# Nanobody swaps against ribonuclease VapC

The target is ribonuclease VapC from Chloroflexota.

Target sequence: MTYLVDSDWVADYLKGRPGAVTLLDRLFPDGIAISIVTFAEVCEGIYYGRDPKRNEQIFRRFLEGVIVVGISRPIARRFALIRGNLRAKGQLIPQPDLFIAATALHHRFTLLTRNAKDFERIHDLKLYQSELPAG

Starting nanobody, numbered sequentially along the chain: QVQLVESGGGLVQPGGSLRLSCAASGFTFRNYNFNWYRQVPGQGLEWVTSIIGPSRTYYADSVKGRFTVSRDNPKSTVSLQMNSLKPEDTGVYYCMAIDKTEGLTRHWGQGTQVTVSS

Structure prediction before any mutation:
């Protein structure tokens, strides 16, 4: 099972939040990916946050164990289909989230997100059913 | 063309040691994360240990403190040092590589038998 992890989980991991560290460390053996969109969002937080040199080193170490997945033509087509469907229903979500969903669908990854409500609208998208682990 | 070949299995007495090796070929070794799994008689496939990136390691509770995983990127090998072996460590040990550059494709070795007999 391969997990696509969104920016909120990555940011919490990089900050050393115990729930995120425990969960992601458990998932690393199974395989972790992030979207290029997530990569960009995390970089923005690092470049315009506190202590960018230290946090960039922490992120580099995290990246040693993951794949960063780009947006291919098939993923872009999937994005267009999802967006059109949600627009027709009046249920649009932010475009960065739609690219993340399209990435997960194309690769058949399970999405790890703190915002399951927005992603529940997307047909066939697998969501990791997570409350934070005890401890 | 991606090939993983395990070696170093054998028969050992309880309390003994073995060093397993997994030789990898047909890919750029640094682009992979590696796992060891074992098939224990009467049980399913059990995760044992992982090495993620150059040096980040994870261990199953049943082997912590006794087993050490390492990788040698120049030699394209992953090693599993197994100390203080117990009869319950008996099984077929498999090396598994996850390709970080091709959608996390999984490649399995053929396995090597470890027997710890009392």

All structures and outcomes here are computed predictions, not measurements.

## Trial 1: Gly53Tyr

The nanobody's Gly53, in CDR2, grazes target Glu64 and Gly65. Taken on its own, Gly53Tyr appears to strongly disfavor predicted binding. No reliable pose emerges; a bulky ring may be hard to accommodate here, or the loop may need glycine's flexibility. The starting sequence remains the working design.

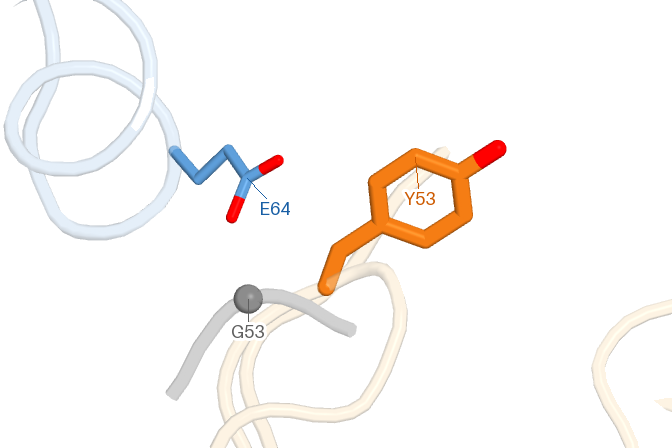
Gly53Tyr, with the old residue in gray, the new side chain in orange and target Glu64 in blue. Dashes in these pictures mark polar contacts in a single prediction; the discussion ignores those that don't recur across predictions.

## Trial 2: Tyr58His

Tyr58 in CDR2 hydrogen-bonds to target Asp25 and rests against both Asp25 and Phe28. The takeaway for Tyr58His is that predicted binding deteriorates sharply, and the swap is dropped. The variant cannot be placed with confidence. Perhaps the smaller, more polar ring is a poor neighbor for the target's Phe28.

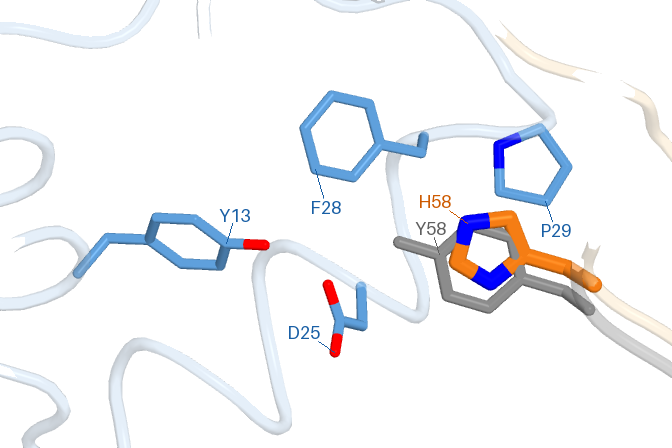
Tyr58His with target Tyr13, Asp25, Phe28 and Pro29.

## Trial 3: Ser55Asp

Ser55 in CDR2 has no consistent contact with the target. Versus the working design, the Ser55Asp variant is predicted to be the stronger binder. Asp55 forms a salt bridge with target Arg61, so the gain likely comes from giving an idle position a complementary charge. The swap is kept.

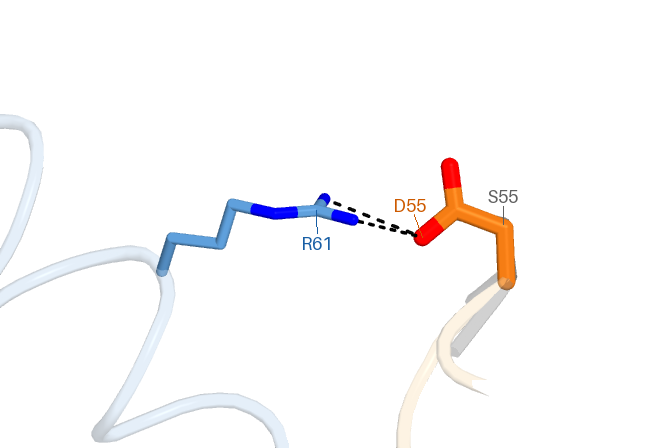
Ser55Asp with target Arg61.

## Trial 4: Lys100Leu

Lys100 in CDR3 hydrogen-bonds to the backbone of target Glu64 and lies against Gly65. Modelled against the target, Lys100Leu shows a gain in affinity and is carried forward.

Leucine gives up the hydrogen bond but stays against Gly65. The nanobody's Asn33 now also presses on Gly65, and its Arg56 bonds to the Glu64 backbone. A nonpolar side chain plausibly costs less to bury here than a charged one.

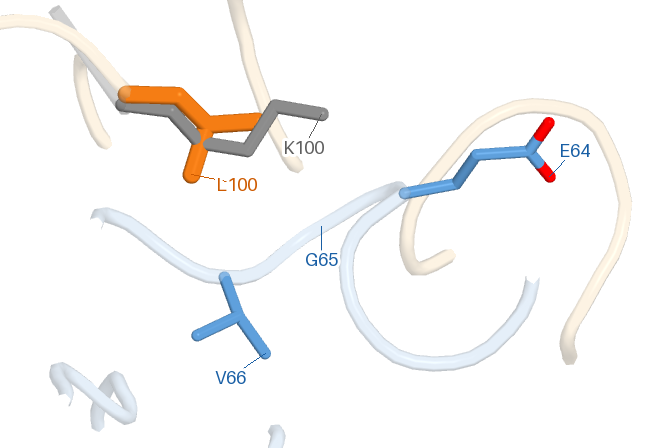
Lys100Leu with target Glu64, Gly65 and Val66.

## Trial 5: Ser50Ile

Ser50 in CDR2 sits against target Pro29. Ser50Ile appears to impair predicted binding and is set aside.

Isoleucine reaches target Phe28 as well as Pro29, and some contacts form elsewhere. However, the nanobody's Ile52 loses Gly65, while its Arg56 loses Phe28 and the bond to Glu64. Among its present neighbors, the larger side chain may displace more than it adds.

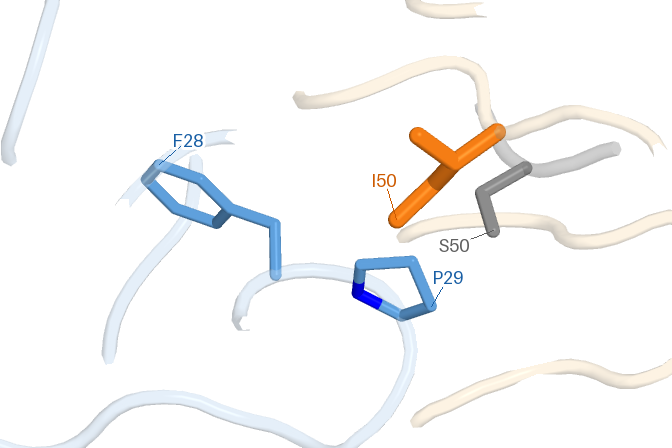
Ser50Ile with target Phe28 and Pro29.

## Trial 6: Ser50Met

The same serine, touching target Pro29, now becomes methionine. The computed binding outlook for Ser50Met is strongly negative, so serine stays.

Methionine also spans target Phe28 and Pro29. The nanobody's Ile52 gains contact with Glu64, but its Pro54 and Arg56 lose theirs, and its Asn33 no longer nestles against Gly65. Again, added bulk seems to unsettle the surrounding fit.

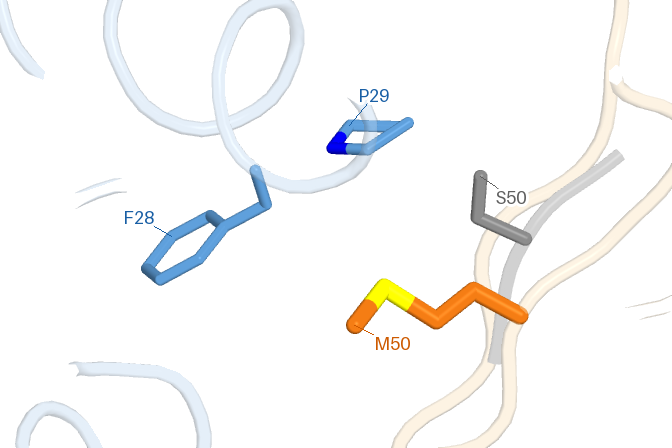
Ser50Met with target Phe28 and Pro29.

## Trial 7: Ser50Ile + Ile98Leu + Thr105Gln

The nanobody's Ser50 touches target Pro29. In CDR3, Ile98 skims target Pro29, Asp30 and Gly31, while Thr105 has no lasting contact. Taken together, the three swaps appear to disfavor predicted binding, and none is kept.

Ile50 meets target Phe28 and Pro29, Leu98 makes only glancing contact, and Gln105 finds no partner. The nanobody's Asn33, Ile52 and Pro54 lose packing around target Glu64 and Gly65, despite some new contacts nearby. The CDR3 swaps apparently fail to offset Ile50.

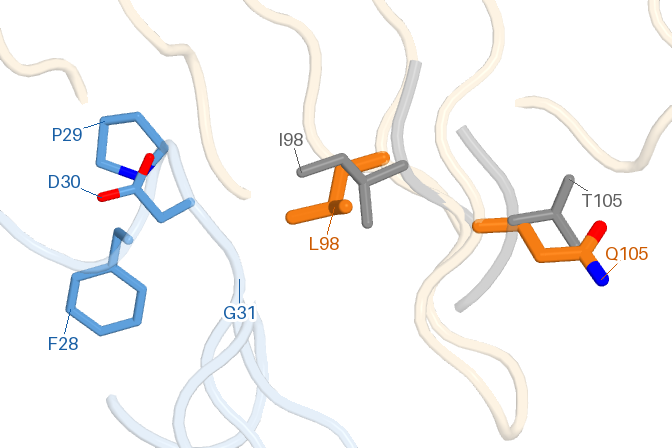
Ile98Leu + Thr105Gln with target Phe28, Pro29, Asp30 and Gly31.

## Trial 8: Tyr58Leu + Ile98Leu + Thr105Gln

The same swaps at the peripheral Ile98 and Thr105 now accompany leucine in place of Tyr58, which bonds to target Asp25 and touches Phe28. The takeaway is that predicted binding holds roughly steady, and the working design is unchanged.

Leu58 lies against both target residues without a hydrogen bond, while Leu98 and Gln105 remain peripheral. The nanobody's Asn33, Ser50 and Arg56 also shed contacts. Tyrosine's hydrogen bond seems dispensable in this setting, perhaps because nonpolar packing remains.

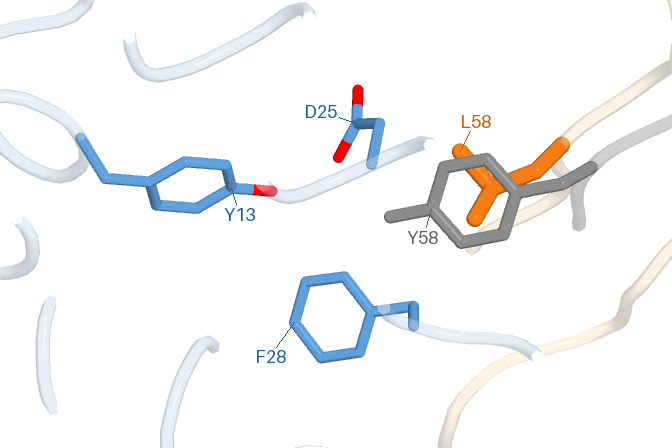
Tyr58Leu with target Tyr13, Asp25 and Phe28.

## Trial 9: Asn33Leu + Asn35Trp + Tyr58Asn

In CDR1, Asn33 and Asn35 hydrogen-bond to the target backbone at Gly65 and Pro29, respectively; CDR2's Tyr58 engages target Asp25 and Phe28. Versus the working design, this variant is predicted to be a far weaker binder and is discarded.

It has no trustworthy pose. Lost backbone bonds, tryptophan's bulk or a small polar residue at 58 could each be responsible.

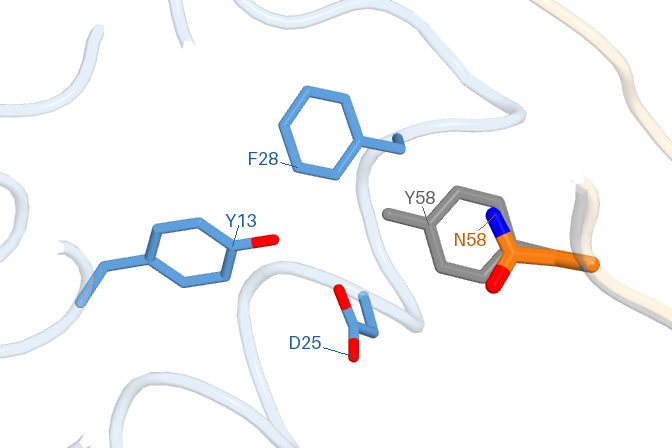
Tyr58Asn, laid onto the earlier design's pose, with target Tyr13, Asp25 and Phe28.

## Trial 10: Asn33Leu + Ser50Met + Leu100Ser

The nanobody's Asn33 and Leu100 both touch target Gly65, with Asn33 bonding to its backbone, and Ser50 touches target Pro29. Modelled against the target, the variant shows a large loss in affinity and is dropped.

Its placement is uncertain. Ser50Met is already very unfavorable alone, so the cost of the other swaps cannot be separated.

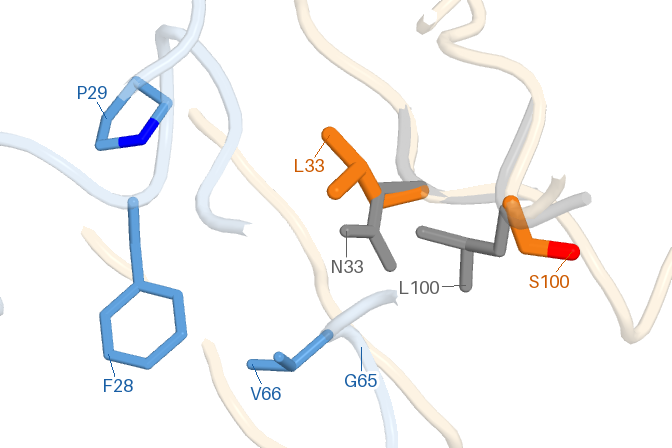
Leu100Ser + Asn33Leu, laid onto the earlier design's pose, with target Phe28, Pro29, Gly65 and Val66.

## Trial 11: Leu100Met

Leu100 in CDR3 rests on target Gly65. Leu100Met appears to have essentially no effect on predicted binding, and leucine stays. Methionine lies against target Val66 and Ile67 instead, suggesting that this stretch accepts similarly sized nonpolar side chains in more than one arrangement.

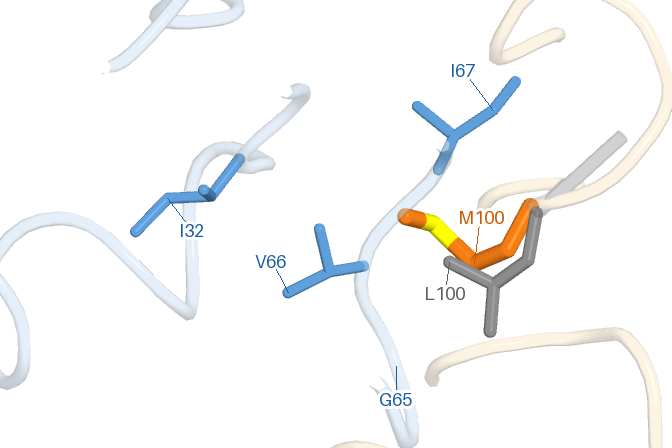
Leu100Met with target Ile32, Gly65, Val66 and Ile67.

## Trial 12: Pro54Lys + Tyr58Lys + Leu104Trp

In CDR2, Pro54 touches target Glu64, and Tyr58 engages target Asp25 and Phe28. CDR3's Leu104 sits against target Thr2, Ile67 and Phe109. The computed binding outlook for the combination is strongly negative, and it is not kept.

Without a dependable pose, the cause stays open. The lysines may disturb CDR2's shape and packing, or tryptophan may overfill leucine's site.

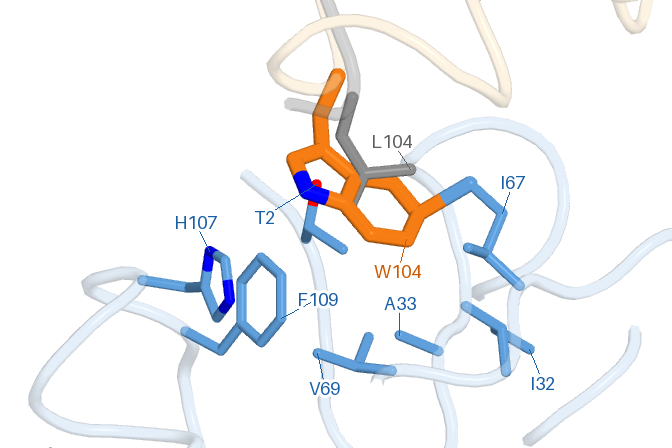
Leu104Trp with target Thr2, Ile32, Ala33, Ile67, Val69, His107 and Phe109.

## Trial 13: Arg106Leu

Arg106 in CDR3 hydrogen-bonds to the target backbone at Met1 and Asp30. Taken on its own, Arg106Leu appears to strongly disfavor predicted binding, so arginine stays. Leucine's side chain cannot donate hydrogen bonds and finds no stable contact, which suggests that arginine anchors this end of the loop.

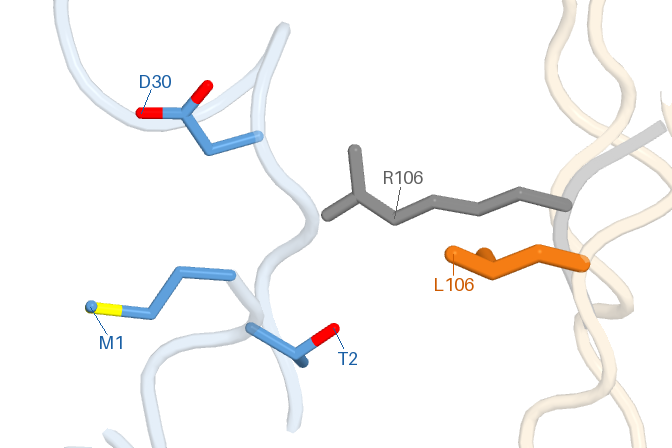
Arg106Leu with target Met1, Thr2 and Asp30.

## Trial 14: Ser50Ile + Tyr58Leu + Thr105Gln

On the nanobody, Ser50 touches target Pro29, Tyr58 engages target Asp25 and Phe28, and Thr105 has no regular partner. The takeaway for this combination is that predicted binding improves, and all three swaps enter the working design.

Ile50 now rests on target Phe28 and Leu58 on target Asp25, while Gln105 stays unengaged. The nanobody's Asn35 and Leu100 gain packing against Pro29 and Val66, respectively, although its Arg56 loosens from Phe28 and Glu64.

Ile50 is unfavorable in both trials that retain Tyr58, so the smaller leucine may make room for it. No variant isolates that pair from Gln105, however, and the credit belongs to the set.

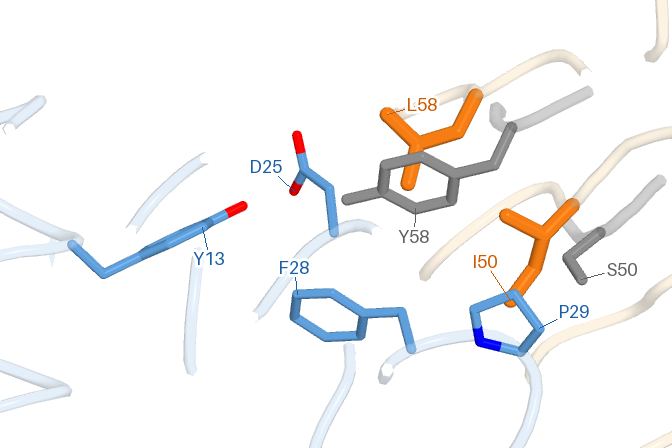
Tyr58Leu + Ser50Ile with target Tyr13, Asp25, Phe28 and Pro29.

## Trial 15: Arg56Ile

Arg56 in CDR2 now only brushes target Tyr13, Phe28, Arg61 and Phe62. Arg56Ile appears to severely impair predicted binding and is rejected. Isoleucine makes no persistent contact, but the loss of such light contacts does not explain so large an effect.

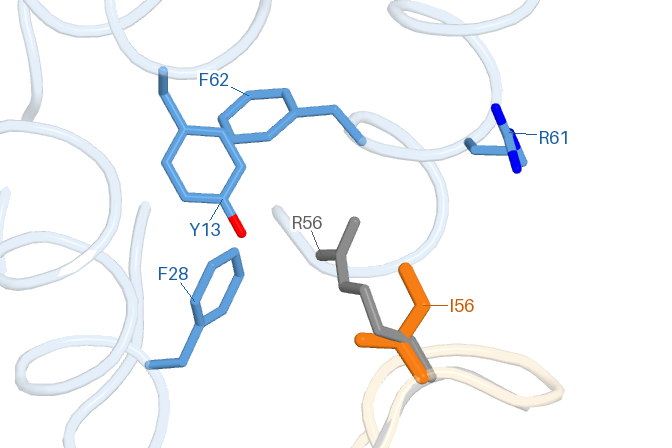
Arg56Ile with target Tyr13, Phe28, Arg61 and Phe62.

## Trial 16: Gly53Tyr

In the remodelled CDR2, Gly53 still grazes target Glu64 and Gly65. Versus the working design, the Gly53Tyr variant is predicted to be the weaker binder, and glycine stays.

Tyrosine scarcely reaches those same residues, and the nanobody's Asn33 loses its packing against Gly65. The ring seems to disturb the local fit while offering little in return.

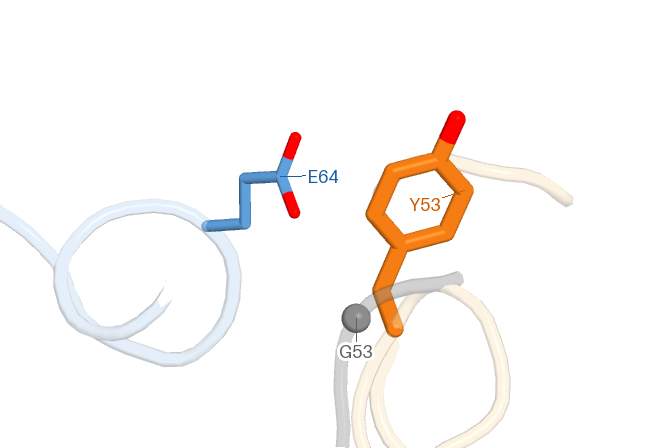
Gly53Tyr with target Glu64.

## The resulting design

The best design overall carries Ser50Ile + Ser55Asp + Tyr58Leu + Lys100Leu + Thr105Gln. It is predicted to bind far better than the starting nanobody, with a confidently modelled interface.

Final sequence: QVQLVESGGGLVQPGGSLRLSCAASGFTFRNYNFNWYRQVPGQGLEWVTIIIGPDRTLYADSVKGRFTVSRDNPKSTVSLQMNSLKPEDTGVYYCMAIDLTEGLQRHWGQGTQVTVSS

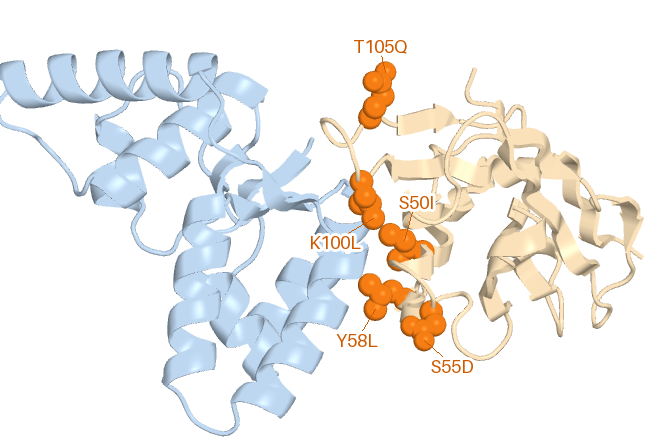
The final complex, with the target in pale blue, the nanobody in pale orange and side chains that differ from the start as orange spheres.

## What this target wants from a binder

The predictions favor nonpolar cover over two stretches of the target. The nanobody's Trp47, Ile50, Ile52 and Leu58 cover target Asp25, Phe28 and Pro29, while its Pro54, Leu100 and Leu104 follow target Glu64 through Ile67. Leucine or methionine suits position 100 better than lysine. Positions 50 and 58 are best chosen together, since isoleucine at 50 is favored only in the combination that includes Leu58.

Polar anchors complete the modelled interface. The nanobody's Asp55 pairs with target Arg61, and its Arg106 bonds to the target backbone at Met1 and Asp30. Its Asn33 and Asn35 also bond to target backbone, though neither is tested alone.

The predictions argue against tyrosine at 53, histidine at 58, larger residues at 50 alongside Tyr58, and aliphatic replacements for Arg56 or Arg106. They favor keeping Gly53 and Arg56 even though both touch the target only lightly.